# Substitutions in a minibinder against FK506-binding protein 1

The target was FK506-binding protein 1 from leotiomyceta.

Target sequence: MGVEKTIITQGSGPSPQVGQKVTMEYTGWLQKEDGTKGDQFDTSVGRGDFVVNIGVGQVIKGWDEGVTQMKLGEKATLHISPDYGYGPRGFPGAIPPNSTLIFDVELKKIG

Starting binder sequence: QRPERPRADIYVYREGHFILRVYDEEGELLLEEEVEEPLESYEEAREYLRRIAEEYFGRAEEEFPIYVRFI

Structure prediction before any mutation:
Amino acid sequence: MGVEKTIITQGSGPSPQVGQKVTMEYTGWLQKEDGTKGDQFDTSVGRGDFVVNIGVGQVIKGWDEGVTQMKLGEKATLHISPDYGYGPRGFPGAIPPNSTLIFDVELKKIG
Amino acid sequence: QRPERPRADIYVYREGHFILRVYDEEGELLLEEEVEEPLESYEEAREYLRRIAEEYFGRAEEEFPIYVRFI
């Protein structure tokens, strides 16, 4: 499966509909061979929350599929396979080829 | 935690696809567009961002952050 979500903190609100604007806090790591968090490649903490229309191909597939299943206020961990991330090419200097990604995410706002 | 503003970000959201966003000091989105230039590495993406930030804010390298984002 391309993305697996594990709840850290339950939300109590609605889930975003496809195309809705969401406001997210996130941190991303490369997954190590043992399945744990490796090197951090990005974070929104201290850099401003991330705003995007979800479910419409404006983020990697793992986010489109994972975040639309979250509830407002939920914090979760997403494990994203390479084909739902940056694939066999990665992005030189930041994401190695065929990287599995781990994101901790918080759905802070819908709309 | 306090968000940083103003800023210029580039989002690497799929292989070969990049979106530029430029925000003002109040966090308001000034520009959003797909980047036409093929950016092949983190260093190229940062250099592109430095050019854009200078265009919008003058000497932006020392005055506000630029970020390459992976989401």

Every structure and binding outcome here comes from prediction, and none from measurement.

## 1. R69F

In the starting design, the first reference, binder loop residue R69 donated hydrogen bonds to the backbone of target T43 and R47. With R69F, the modelled interface deteriorated. The variant could not be placed reliably on the target, possibly because a phenyl ring cannot donate such bonds.

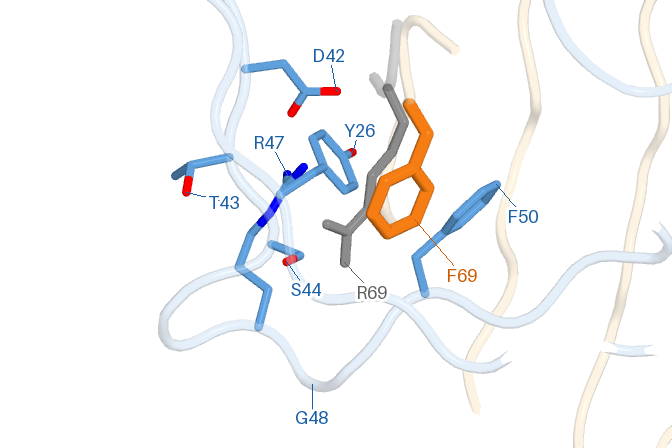
R69F near target T43 and R47, with the old side chain gray, the new one orange and target residues blue. The close-ups each come from a single predicted structure, whose polar contacts are dashed; only those that persist from model to model count as bonds in the text.

## 2. Y67E

Y67E replaced a binder strand residue that lay against target R47. The modelled interface held about level, and the reference stayed. Glutamate also touched R47, suggesting that this contact did not require a ring, although binder Y13 lost its backbone hydrogen bond with target I60.

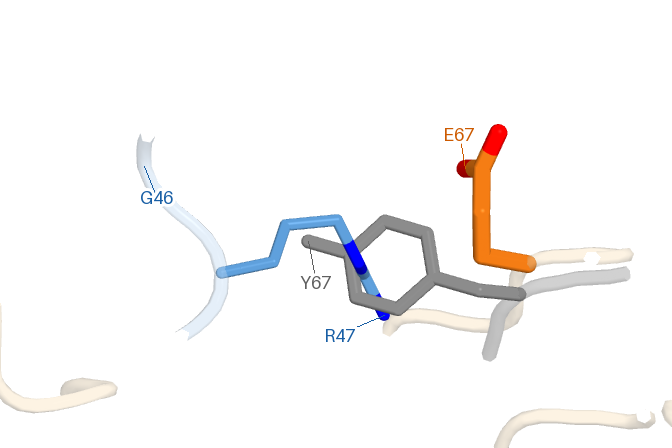
Y67E beside target G46 and R47.

## 3. E4R

E4R reversed the charge of a binder loop residue with no lasting target contact. This left the modelled interface essentially unchanged and was not adopted. Arginine also stayed clear of the target, which probably made its charge unimportant. Binder Y13 exchanged its hydrogen bond with target I60 for one to the Q58 backbone.

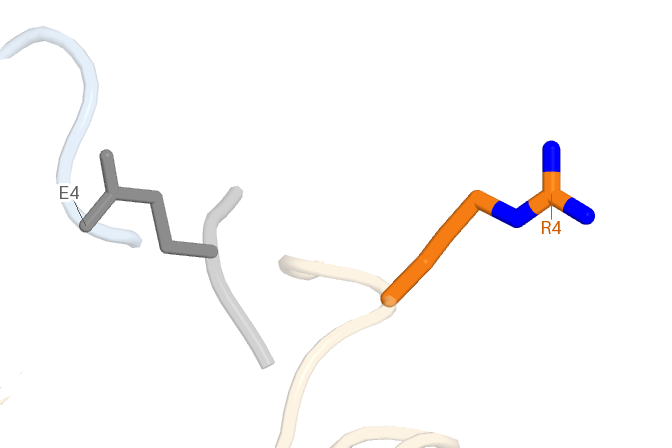
E4R, with the old binder laid onto the new pose and no target residue close enough to draw.

## 4. Q1M/R14Y/A45W

Binder Q1 grazed target G46, loop residue R14 hydrogen-bonded to the target's G57 backbone, and helix residue A45 touched target F91. Under Q1M/R14Y/A45W, the modelled interface deteriorated, and no dependable pose emerged. Losing arginine or crowding F91 might have been responsible, but the effects could not be separated.

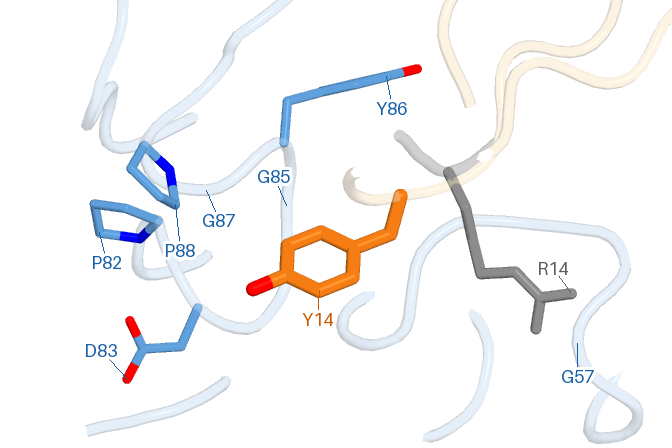
R14Y near target G57 and Y86.

## 5. Y13T

Y13T shortened a residue in the binder's first strand that contacted target Q58 and V59 and shared a backbone hydrogen bond with I60. The modelled interface improved, making this variant the reference.

Threonine kept only the Q58 contact, and binder V12 lost its contacts with target Y86 and F91. However, binder R14 now reached target K61 and formed a salt bridge with D64, while binder R69 bonded to the target's G48 backbone. The smaller side chain may have let the neighboring loop settle more favorably.

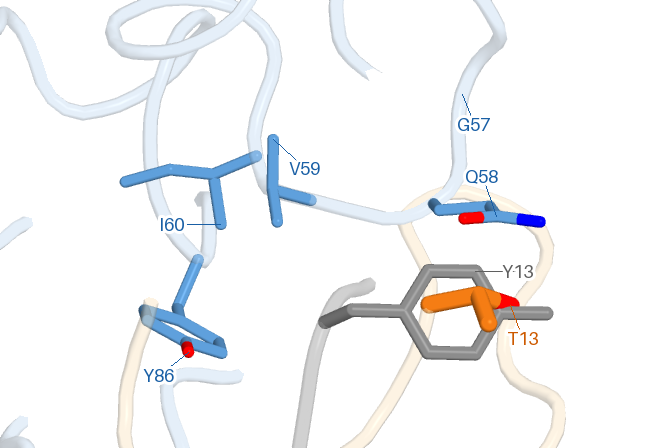
Y13T beside target Q58, V59 and I60.

## 6. I71Y

The binder's terminal I71 sat among target Y26, F50, V59 and W63, its backbone hydrogen-bonded to I60 and Y86. I71Y made the modelled interface deteriorate sharply, leaving no credible pose. Tyrosine was probably too large and polar for this hydrophobic pocket.

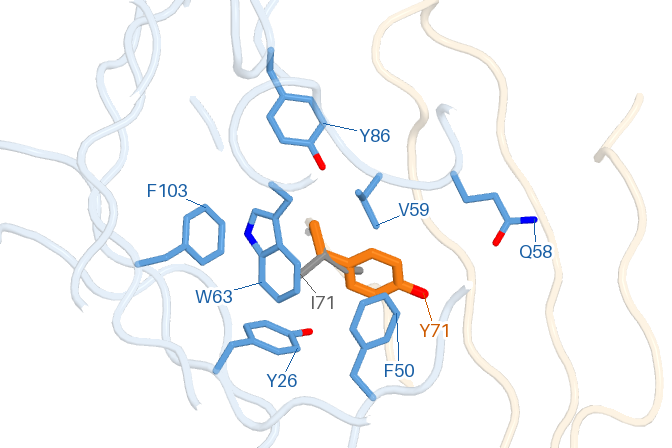
I71Y among target Y26, F50, V59 and W63.

## 7. T13I/R21N/E40A

Binder T13 touched target Q58, strand residue R21 hydrogen-bonded to the target's V51 backbone, and loop residue E40 brushed target P92. With T13I/R21N/E40A, the modelled interface deteriorated.

Isoleucine added contact with V59, but asparagine only skimmed V51, and alanine scarcely met F91 and P92. Binder R14 also lost target K61 and D64. The missing polar interactions may have outweighed the added packing, though no single substitution could be blamed.

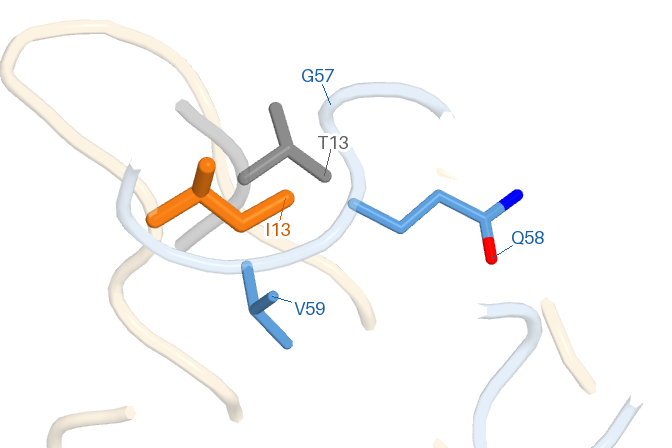
T13I beside target G57, Q58 and V59.

## 8. R21K

R21K kept the positive charge of the binder residue bonded to the target's V51 backbone. The modelled interface deteriorated. Lysine made the same hydrogen bond, so the contacts did not explain the loss.

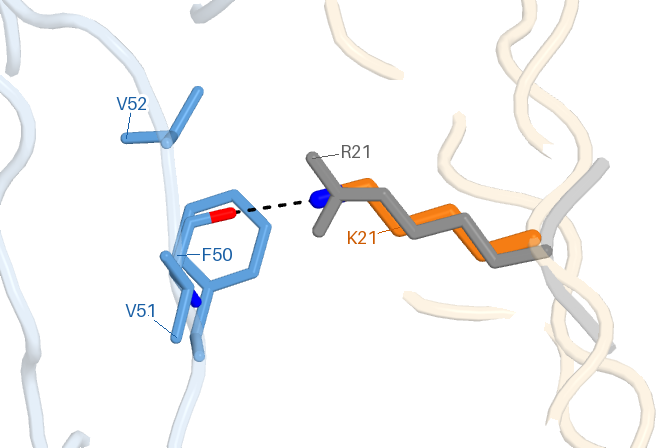
R21K near target F50, V51 and V52.

## 9. F70L

Binder loop residue F70 lay against target F41, D42, Y86, F91, A94 and I95, with a backbone hydrogen bond to D42. F70L improved the modelled interface and was carried forward.

Leucine retained that bond but packed only against F41 and F91, and binder R69 lost a hydrogen bond to target Y26. The shrinking contacts did not account for the gain; perhaps a smaller hydrophobic group fitted with less strain.

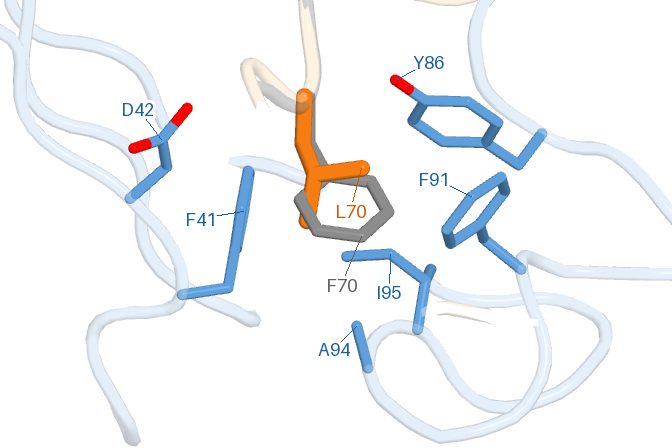
F70L among target F41, D42, Y86 and F91.

## 10. R14T

Binder R14 shared a backbone hydrogen bond with target G57, touched G57 and K61, and paired with D64. After R14T, the modelled interface deteriorated. Threonine preserved the G57 contacts and added a side-chain hydrogen bond there, but lost K61 and D64, suggesting that reach and positive charge mattered more.

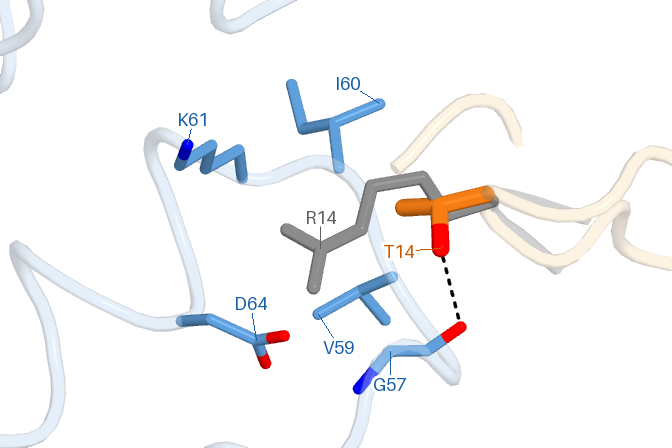
R14T near target G57, K61 and D64.

## 11. Y11W/S41T/I71V

Binder strand residue Y11 rested on target F50, loop residue S41 touched target P92, and I71 occupied the hydrophobic pocket. The modelled interface improved with Y11W/S41T/I71V, which became the reference.

Tryptophan kept F50 and added a hydrogen bond to the target's Q58 backbone, as its indole NH permits. Threonine and valine preserved their predecessors' contacts, and binder L70 gained packing against target D42. The new bond was a plausible contributor, but none of the substitutions was tested alone.

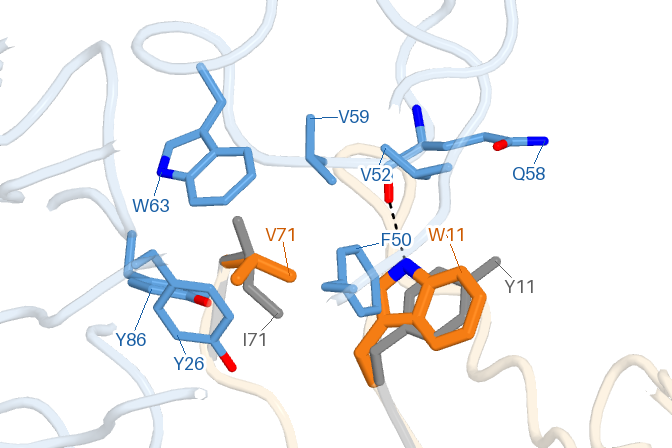
I71V and Y11W near target Y26, F50, Q58 and W63.

## 12. V12T/T13V/Y56L

Binder strand residues V12 and T13 contacted target F91 and Q58, respectively, while helix residue Y56 had no stable target partner. V12T/T13V/Y56L caused the modelled interface to deteriorate severely.

T12 merely grazed Q58 and Y86, V13 retained Q58, and L56 remained uninvolved. Binder R14 lost target G57 and K61, despite new contacts from binder W11 to target V52 and binder E15 to target R89. Disturbance around R14 was a possible cause.

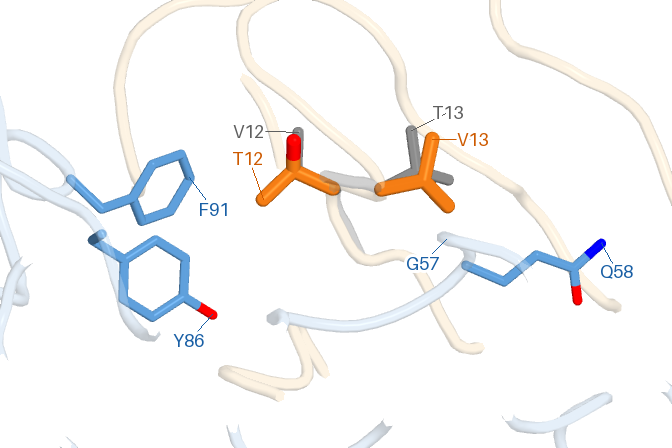
V12T and T13V near target G57, Q58, Y86 and F91.

## 13. A45H

A45H enlarged a binder helix residue that no longer touched the target consistently. The modelled interface deteriorated. Histidine reached target F91, but binder F18 lost its own contact with that ring, and binder R14 shifted its packing from target G57 to I60. The added bulk may have displaced a better arrangement.

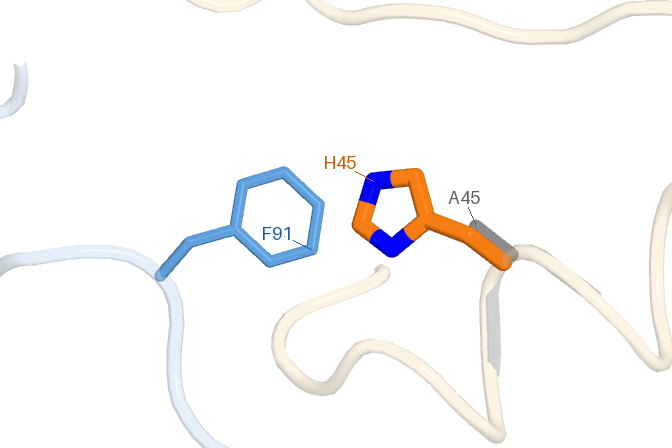
A45H beside target F91.

## 14. T13V

T13V alone exchanged a hydroxyl for a methyl group in the binder residue touching target Q58. The modelled interface deteriorated sharply. Valine only brushed G57 and Q58, and binder R14 again lost target G57 and K61, although binder E15 and I19 gained contacts with target R89 and Q58, respectively.

This substitution could thus have sufficed for the loss in variant 12. Since valine and threonine are similar in size, the hydroxyl probably helped position the adjoining loop.

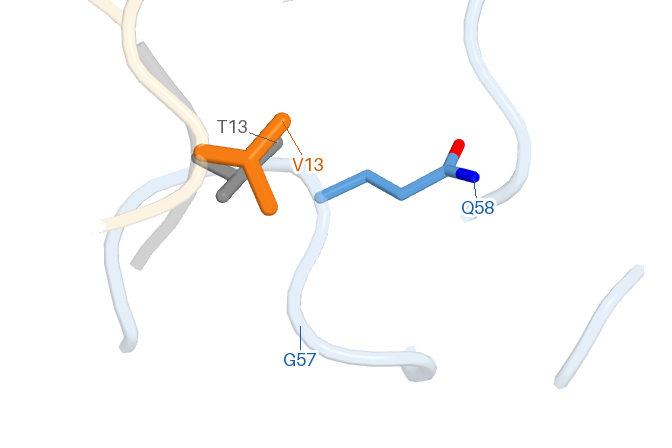
T13V beside target G57 and Q58.

## 15. R14E

R14E reversed the charge of the binder residue contacting target G57 and K61. Here the modelled interface deteriorated. Glutamate held on to G57 but lost K61 and brought negative charge close to target D64. As with threonine, the loss of a long cation probably hurt, now with repulsion added.

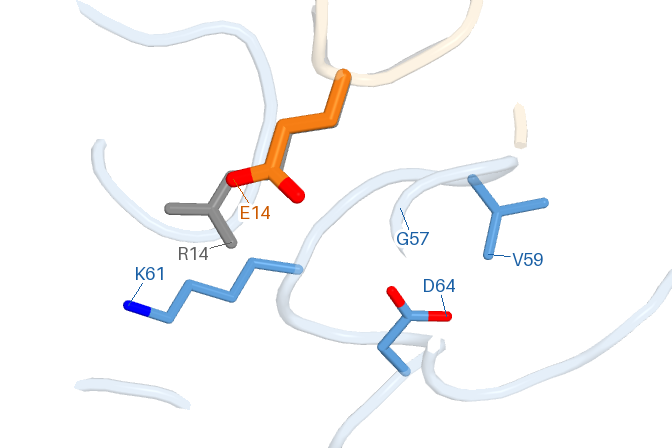
R14E near target G57, K61 and D64.

## 16. P65G

Binder P65, in the fourth strand, made no persistent target contact. With P65G the modelled interface improved, and the substitution was kept. Glycine did not touch the target either, but binder R7 gained a hydrogen bond to the target's R47 backbone. Removing proline's constraint may have helped indirectly.

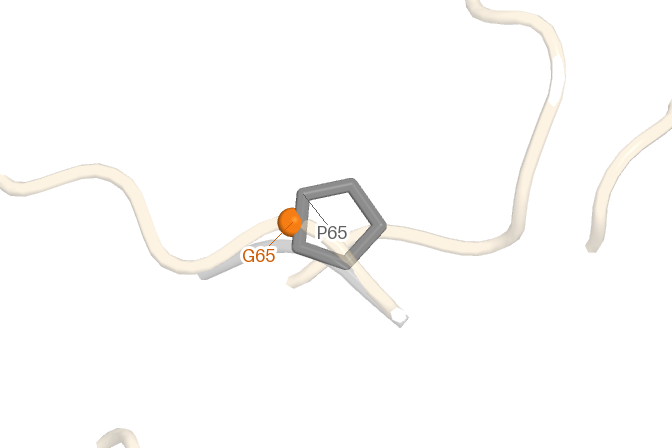
P65G, with no target residue close enough to draw.

## The final design and what the target favors

Variant 16 was the best design, carrying Y11W/Y13T/S41T/P65G/F70L/I71V. Its modelled interface was confidently predicted and greatly improved over the start.

Final binder sequence: QRPERPRADIWVTREGHFILRVYDEEGELLLEEEVEEPLETYEEAREYLRRIAEEYFGRAEEEFGIYVRLV

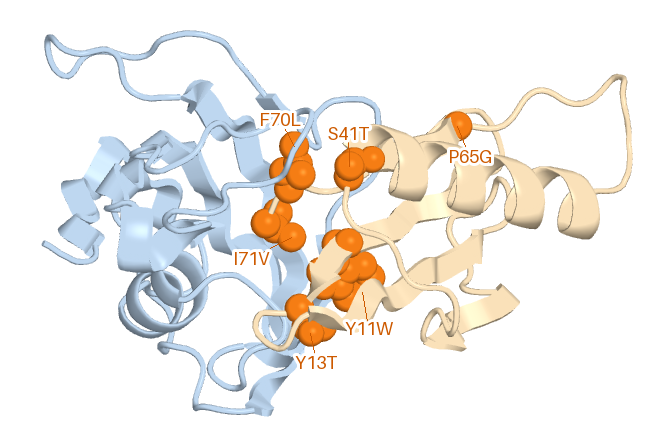
The final complex, with the target pale blue, the binder pale orange and side chains that differ from the start as orange spheres.

The predictions favored compact aliphatic residues at the binder's C terminus: valine or isoleucine at 71 in the target's Y26/F50/V59/W63 pocket, and leucine at 70 against target F41 and F91. Binder V12, F18 and Y42 also covered F91, while an aromatic residue at binder position 11 covered target F50.

Around this core, the models favored binder arginines: R14 near target K61 and D64, and R21 and R69 at exposed target backbone. Beside target Q58, they preferred a small polar threonine at binder position 13, and away from the interface, glycine over proline at 65. They disfavored tyrosine at binder position 71, phenylalanine at 69, valine at 13, threonine or glutamate at 14, lysine at 21 and histidine at 45.